A binder for this site has to cover a chemically mixed surface. On the target, a SiaC family regulatory phosphoprotein domain-containing protein from Microscilla, neighbouring strands expose hydrophobic side chains among polar and charged ones, and the last strand runs into a short tail. Burying the greasy groups is favorable, but a polar group stripped of water needs a new partner. The binder is a nanobody, numbered sequentially along its chain rather than by an antibody scheme.

Target sequence: MDSLIIKSGKDTPFVCFDTNNNIFEISGESYSVLPNEFYEPVLQWLRNYLSTNRLPITLNIQFSYFNTSTYSPLCELLTTLERYQSNIGEEVTVNWFASQDDNEMINDAHFLKSSFCNLCFKVLPIQAAA

Starting nanobody: EVQLAESGGGLVEPGGSLRLSCAASGRTSGIPIMGWGRQAPGKQRELVATIFIFGGTNYVDSVKGRFTISRDNAKNTVYLQMNSLKPEDTAVYYCNAFQITSRDELEQSWGQGTQVTVSS

Folding the sequences together gives this model.
């Protein structure tokens, strides 16, 4: 199955779900008020891929911003991955990168981590100083 | 474990351009994020731009539209194309790489830095 690649839009993030290495990336800004148009194709691709994949998956997330409406499709994506891990027994890792200075993003990431406690979910603050 | 070597700094007039390069060597497998930070005189180091393995990027607002980060995974090299340079961009620019530790923490490696001076 071919990798999913979506260039960033005005209010939608970059997406690259690489099937060669099972490394998935979502990055940038997500603030569409009607997110289903963007995220439903991503979720459908993911469900289709996971129906035939049996290998571990890493999801890397770096939002510079996301709005409240992004929360539901993001939770559905994480639920889909958590179910995959449970059904197949292969590890799914979620790495959430956020600026150390963005306390709201870090708090959101920790909330999601606590909501998906069966995933290997890491909240990874990025700092510029040594 | 990872060694980072920056090059491409120099003196340039306002409005000019520079391209910084950073080659990574040593333990380079599995580096999810590479980037550039800068430290101006009398200021703290700030992260300027980051790039993921497949090309997702983030920039601080002060450089958006002027700086472009790119990455050549085959050469383990990251680049910063700096256009429309301003005196405020004067700083030592440091390459960095982020690796995830066994304690689920993000560890940064920094290079030695390359000086960029924007002056008329």
């Amino acid at each position: 199955m071919d990798s999913l690649i979506i260039k960033s839009g005005k209010d939608t993030p970059f997406v690259c779900f690489d099937t060669n290495n099972n490394i998935f990336e979502i990055s940038g800004e997500s603030y569409s008020v009607l997110p289903n148009e963007f995220y439903e194709p991503v979720l459908q691709w993911l469900r289709n891929y996971l129906s035939t994949n049996r290998l571990p998956i890493t999801l890397n997330i770096q939002f510079s911003y996301f709005n409240t409406s992004t929360y539901s499709p993001l939770c559905e994506l994480l639920t889909t991955l958590e179910r995959y891990q449970s059904n197949i027994g292969e590890e799914v890792t979620v790495n959430w990168f956020a600026s150390q200075d963005d306390n709201e993003m870090i708090n959101d990431a920790h909330f999601l981590k606590s909501s998906f406690c069966n995933l290997c979910f890491k909240v990874l603050p990025i700092q510029a100083a040594a | 474990e990872v060694q980072l070597a920056e090059s491409g700094g120099g003196l340039v007039e306002p409005g000019g351009s520079l391209r910084l390069s950073c080659a990574a060597s040593g333990r380079t497998s599995g580096i999810p994020i590479m980037g550039w930070g800068r430290q101006a005189p009398g200021k703290q180091r700030e992260l300027v731009a980051t790039i993921f393995i497949f090309g997702g990027t983030n920039y601080v607002d002060s450089v958006k539209g002027r700086f472009t980060i790119s990455r050549d995974n085959a050469k383990n090299t990251v680049y910063l194309q700096m256009n429309s340079l301003k005196p405020e961009d004067t700083a030592v620019y440091y390459c960095n790489a982020f690796q995830i530790t066994s304690r689920d923490e993000l560890e940064q490696s920094w290079g030695q830095g390359t000086q960029v001076t924007v002056s008329s």

Every structure and outcome here is computed, and none is measured at the bench. Each mutant is compared with the parent sequence, the best design so far, and its replacements are carried forward only if it improves on that parent.

## Mutant 1: T57->K

T57, in the binder's CDR2, only grazes target S27. With lysine there, predicted affinity is essentially unchanged. K57 makes the same glancing contact, so the added charge apparently finds no partner.

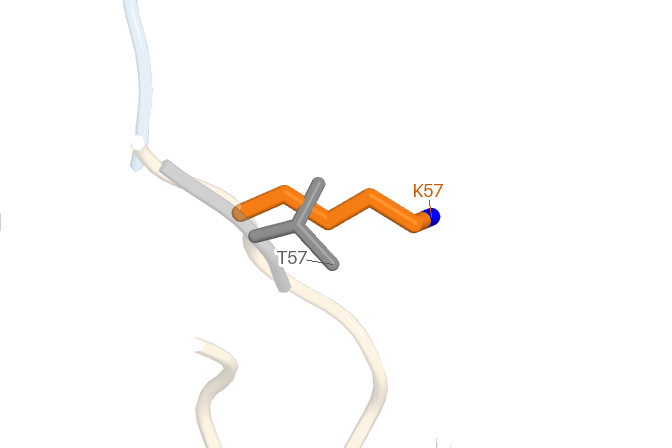
T57->K, with the old side chain gray and the new one orange; target residues, blue in the close-ups, are too distant to appear here. In every panel, a dashed line is a polar contact in that particular model; the text follows the consensus of the predictions, so the two can differ.

## Mutant 2: F52->N + I100->T

F52 in CDR2 lies against target E25, N60, Q62 and F97, while I100 in CDR3 rests on target N95 and L124. Predicted affinity decreases sharply, and the mutant cannot be placed reliably on the target. Both replacements give up hydrophobic surface, a plausible cause, but their effects cannot be separated.

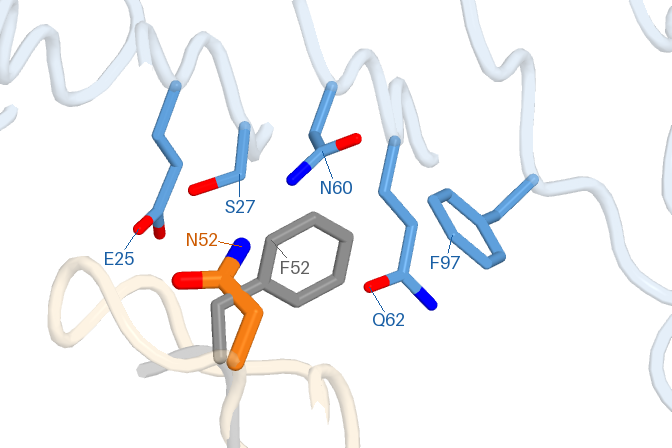
F52->N, laid onto the parent's pose, with target E25, S27, N60, Q62 and F97.

## Mutant 3: G56->K

G56 in CDR2 hydrogen-bonds through its backbone to target E25. The replacement brings a large decrease in predicted affinity, with no trustworthy binding geometry. Lysine might seem a good match for a nearby glutamate, but the loop may depend on glycine's small size or backbone freedom.

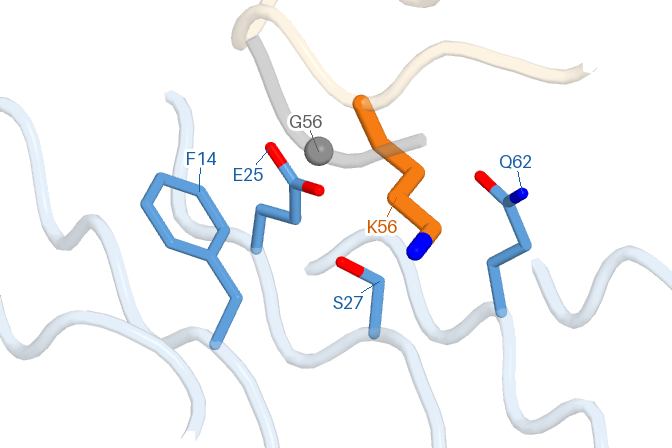
G56->K with target F14, E25, S27 and Q62.

## Mutant 4: T57->E

The threonine that brushes target S27 now becomes an acid. Predicted affinity stays about level. E57 makes no consistent contact, and tolerance of either charge suggests that this position faces mostly solvent.

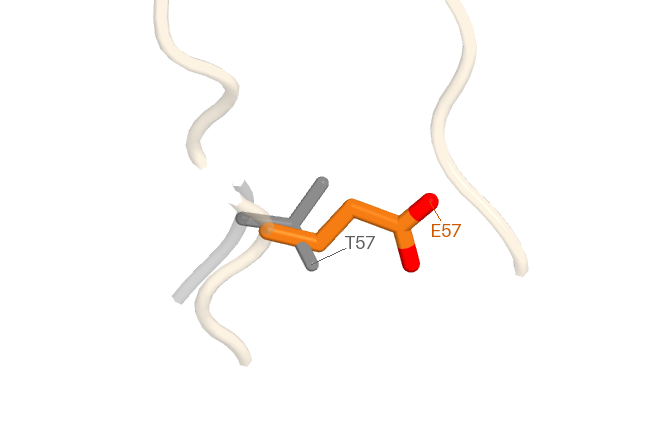
T57->E, with no target residue near enough to be drawn.

## Mutant 5: P32->Y

P32 in CDR1 sits against target F97. Predicted affinity decreases, and the modelled arrangement becomes uncertain. Tyrosine could in principle stack with phenylalanine, but the compact proline probably fits better or helps hold the loop's shape.

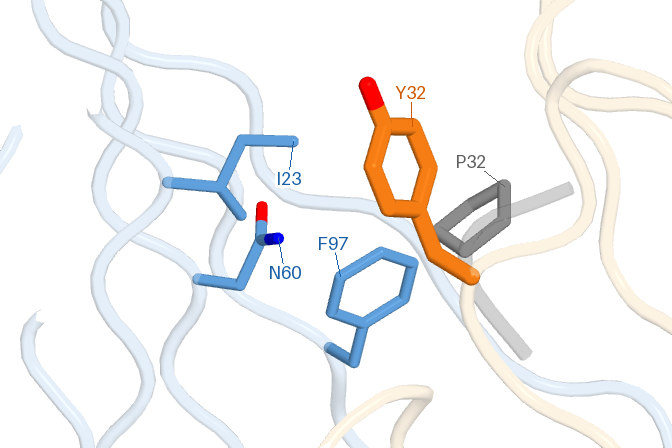
P32->Y with target I23, N60 and F97.

## Mutant 6: F98->Q

F98 in CDR3 makes a hydrophobic contact with target I126. Here predicted affinity increases greatly, and the mutant becomes the parent sequence.

Q98 lies against target Q127 and hydrogen-bonds to its backbone. The whole binder shifts: I33 moves from target F97 to I126, framework L47 gains target Q127 and A129, and F54 and L106 lose target D18 and F97, respectively. An amide can satisfy exposed backbone where a phenyl ring cannot, which probably helps seat the target's tail.

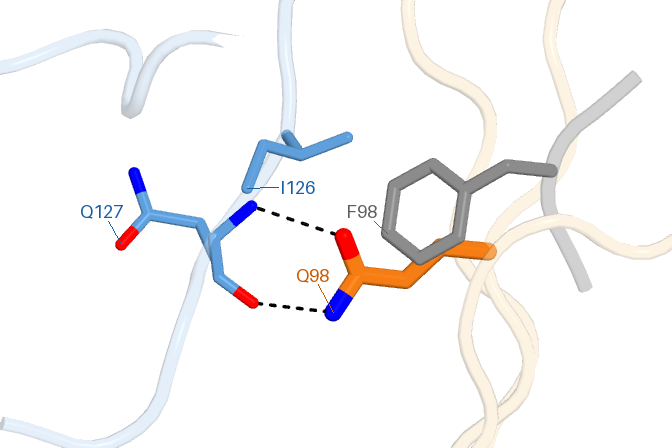
F98->Q with target I126 and Q127.

## Mutant 7: F54->M

F54 in CDR2 covers target C16, I23 and E25, with a backbone hydrogen bond to E25. A large increase in predicted affinity follows, and M54 is carried forward alongside Q98.

Methionine keeps those interactions and also reaches target D18, although binder T50 loses its hold on target A129. A flexible hydrophobic chain likely follows this uneven patch better than a rigid ring.

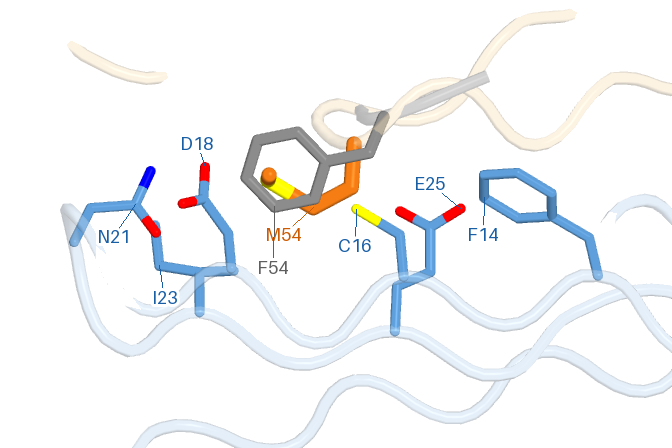
F54->M with target F14, C16, D18, N21, I23 and E25.

## Mutant 8: G55->P

G55 in CDR2 lightly touches target F14 and E25. Predicted affinity decreases steeply. P55 does settle against F14, but binder M54 and G56 both lose their backbone hydrogen bonds to target E25, and M54 leaves target D18. Proline's constrained backbone probably distorts the loop, at a cost that new contacts elsewhere do not repay.

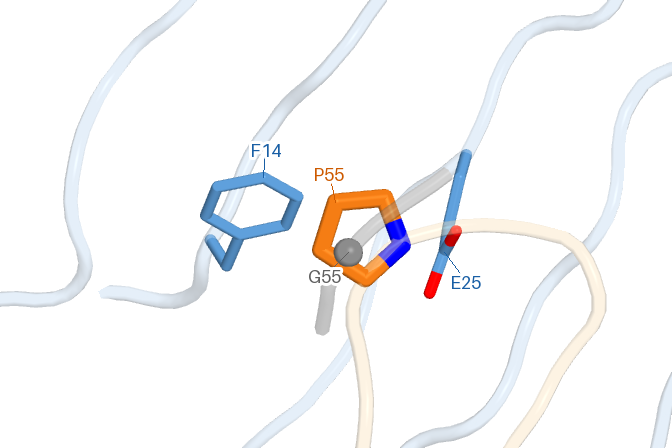
G55->P with target F14 and E25.

## Mutant 9: I33->W + L106->M

I33 in CDR1 contacts target I126, and L106 in CDR3 contacts target P125 and I126. Together the replacements decrease predicted affinity.

W33 adds target Q62, while M106 meets target F97, L124 and P125 and hydrogen-bonds to the backbone of Q127. However, the binder shifts, and its L47, I100 and D104 lose target Q127, P125 and L124, respectively. Local gains may come at the expense of overall fit, though neither replacement can be singled out.

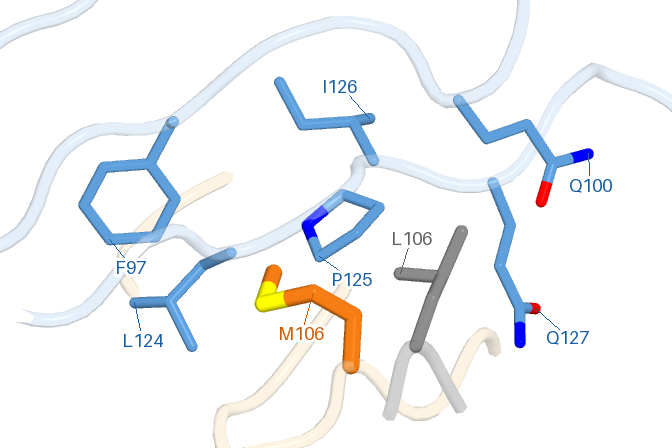
L106->M with target F97, L124, P125, I126 and Q127.

## Mutant 10: G56->R

In the current parent, G56 still bonds to target E25 through its backbone. With arginine, predicted affinity decreases markedly. R56 lies against target S27 instead of pairing with E25, and binder M54 loses both target C16 and its backbone bond to E25. Making room for the side chain seems to displace the loop.

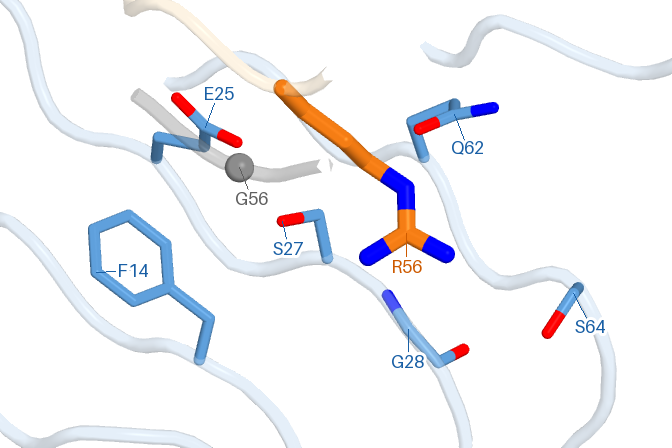
G56->R with target F14, E25, S27 and Q62.

## Mutant 11: G56->V

The same glycine, with its backbone bond to target E25, gives way to a small, uncharged residue. The result is a large decrease in predicted affinity. V56 merely skims target E25, S27 and Q62, and neither it nor binder M54 keeps the bond to E25. Positive charge and length therefore cannot be the whole problem at this position.

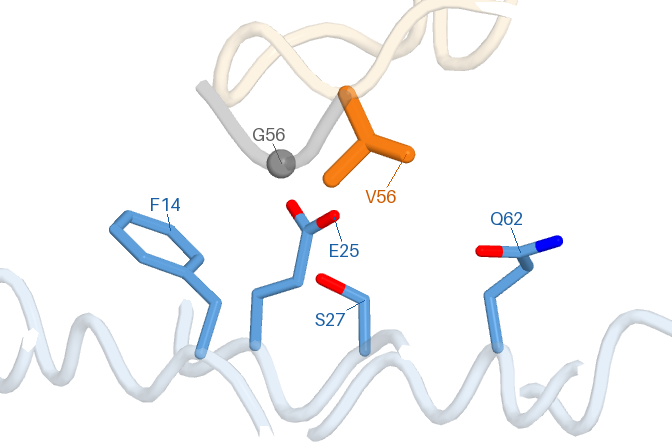
G56->V with target F14, E25, S27 and Q62.

## Mutant 12: F52->S + L106->I

F52 now contacts only target Q62, and L106 lies against target P125 and I126. Predicted affinity increases, and both replacements join the parent sequence.

S52 hydrogen-bonds to target E25, while binder M54 gives up its backbone bond to that residue. I106 nestles among target F97, L124 and I126. Elsewhere, binder I100 gains target F97, and Q108 bonds to target Q127. A hydroxyl suits the carboxylate and a branched hydrocarbon suits the greasy cluster, so either or both may be responsible.

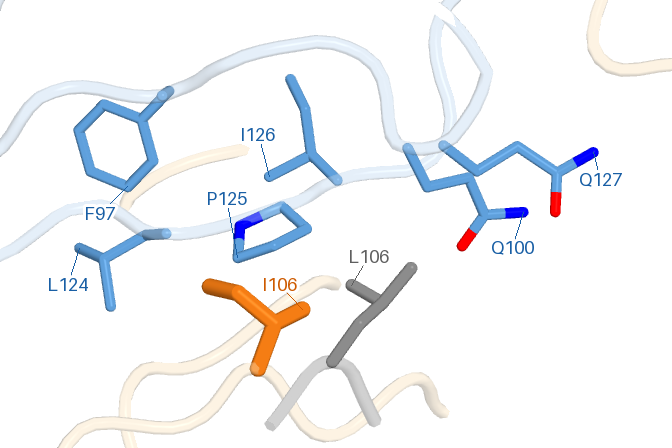
L106->I with target F97, L124, P125, I126 and Q127.

## Mutant 13: T50->V + S52->N

In CDR2, T50 grazes target A129 and S52 hydrogen-bonds to target E25. This pair decreases predicted affinity substantially. V50 only brushes target Q127 and A129, and N52 keeps the bond to E25, but binder I33 and I106 both lose target F97. Weaker coverage of that ring may explain the loss, which cannot be assigned to one replacement.

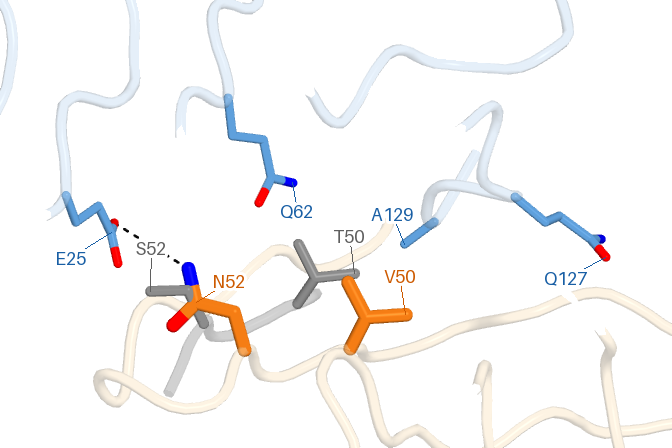
T50->V + S52->N with target E25, Q62, Q127 and A129.

## Mutant 14: G56->E

In this parent, G56 lies at the fringe of target F14, E25 and S27. Predicted affinity decreases heavily. E56 finds no stable contact, and binder I33 loses target F97. Repulsion from E25 may contribute, but basic, hydrophobic and acidic replacements all fare badly, which points to a need for glycine itself.

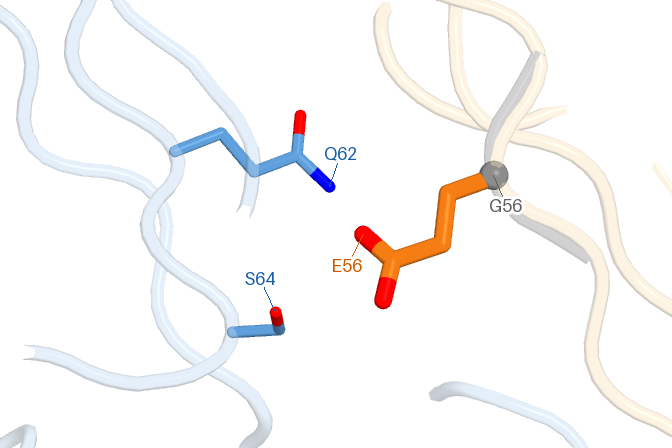
G56->E, with the parent laid onto the new pose, near target Q62 and S64.

## Mutant 15: M54->F

M54 spans target C16, D18, I23 and E25, and this replacement restores the starting residue. Predicted affinity decreases by a wide margin. F54 sits against target E25 and N60, away from the patch methionine covers, and binder S52 loses its bond to E25. The comparison agrees with mutant 7 in a different background, supporting the value of flexibility here.

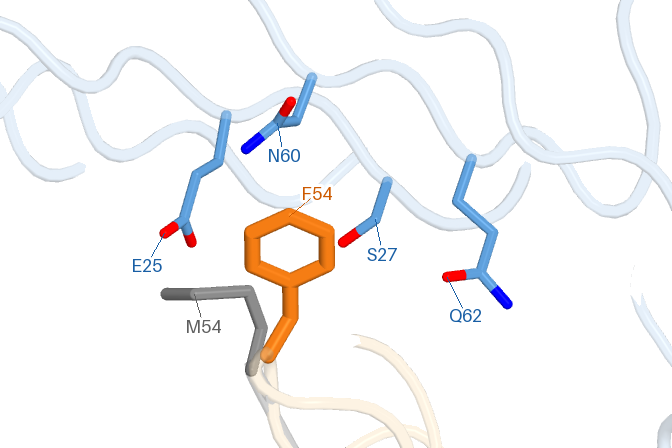
M54->F, with the parent laid onto the new pose, near target E25, S27, N60 and Q62.

## Mutant 16: Y59->W

Y59, at the end of CDR2, has only a slight contact with target A129. Predicted affinity holds roughly steady, so the parent is retained. W59 is just as peripheral, and its larger ring appears to bury little more of the target.

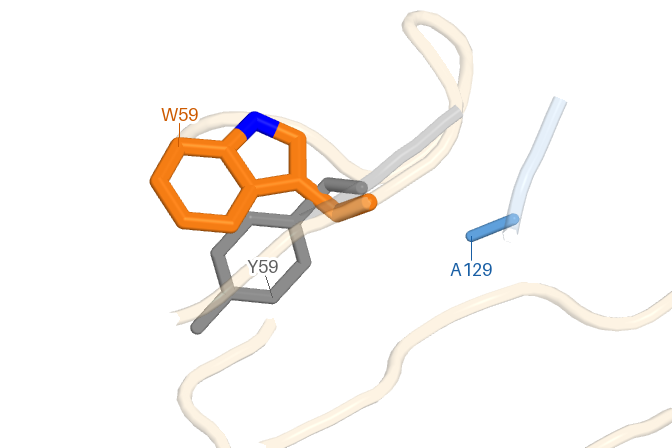
Y59->W with target A129.

## Mutant 17: P32->W + I33->W

In CDR1, P32 contacts target F97, and I33 contacts target F97 and I126. The double tryptophan causes a large decrease in predicted affinity. W32 spreads over target I23, N60 and F97, while W33 keeps I126 and trades F97 for Q62. These broader contacts do not explain the loss. Crowding is a possibility, consistent with mutants 5 and 9, though neither tryptophan is tested alone.

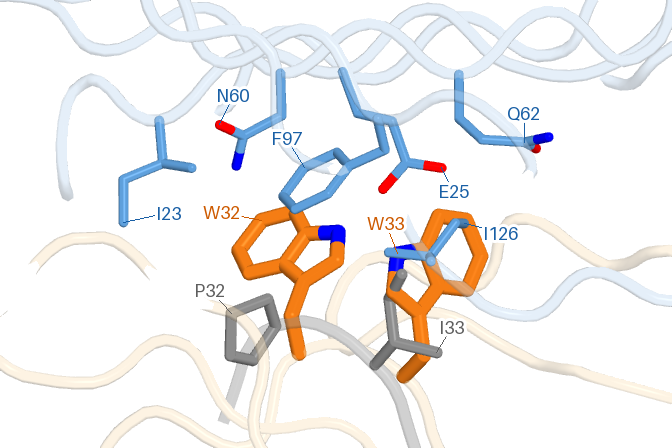
P32->W + I33->W with target I23, E25, N60, Q62, F97 and I126.

## What the target wants

The best design is mutant 12, carrying F52->S + F54->M + F98->Q + L106->I. Its predicted affinity is far higher than that of the starting nanobody, and its interface is modelled with confidence.

Final sequence: EVQLAESGGGLVEPGGSLRLSCAASGRTSGIPIMGWGRQAPGKQRELVATISIMGGTNYVDSVKGRFTISRDNAKNTVYLQMNSLKPEDTAVYYCNAQQITSRDEIEQSWGQGTQVTVSS

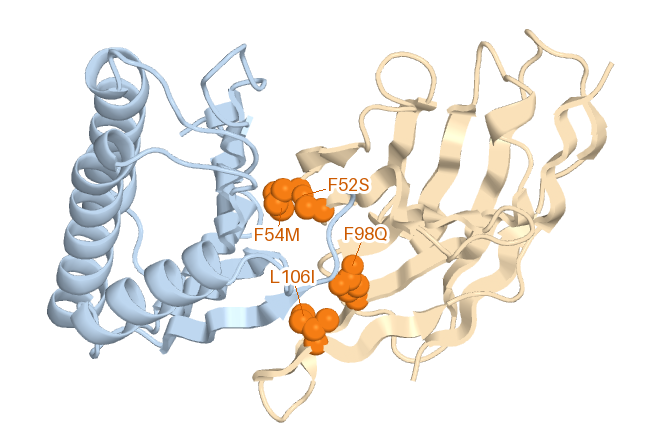
The final complex, with the target pale blue, the binder pale orange and the side chains that differ from the start as orange spheres.

The predictions favor compact hydrophobic side chains over target F97, L124 and I126, supplied by binder P32, I33, I100 and I106, with binder D104 forming a salt bridge to target K122 nearby. Along the target's tail, they favor glutamine at binder position 98, which bonds to the backbone of target Q127. Binder Q108 also bonds to Q127, and framework L47 and V60 cover the tail from Q127 to A130.

In CDR2, the favored residues are a flexible methionine at 54, across target C16, D18, I23 and E25, and glycines at 55 and 56. Serine at 52 offers target E25 a hydrogen bond, although its benefit is seen only together with I106.

The predictions argue against replacing G56, putting proline at 55, keeping phenylalanine at 54 or 98, and loading positions 32 and 33 with large aromatics. Binder positions 57 and 59 tolerate the replacements tried but gain nothing from them.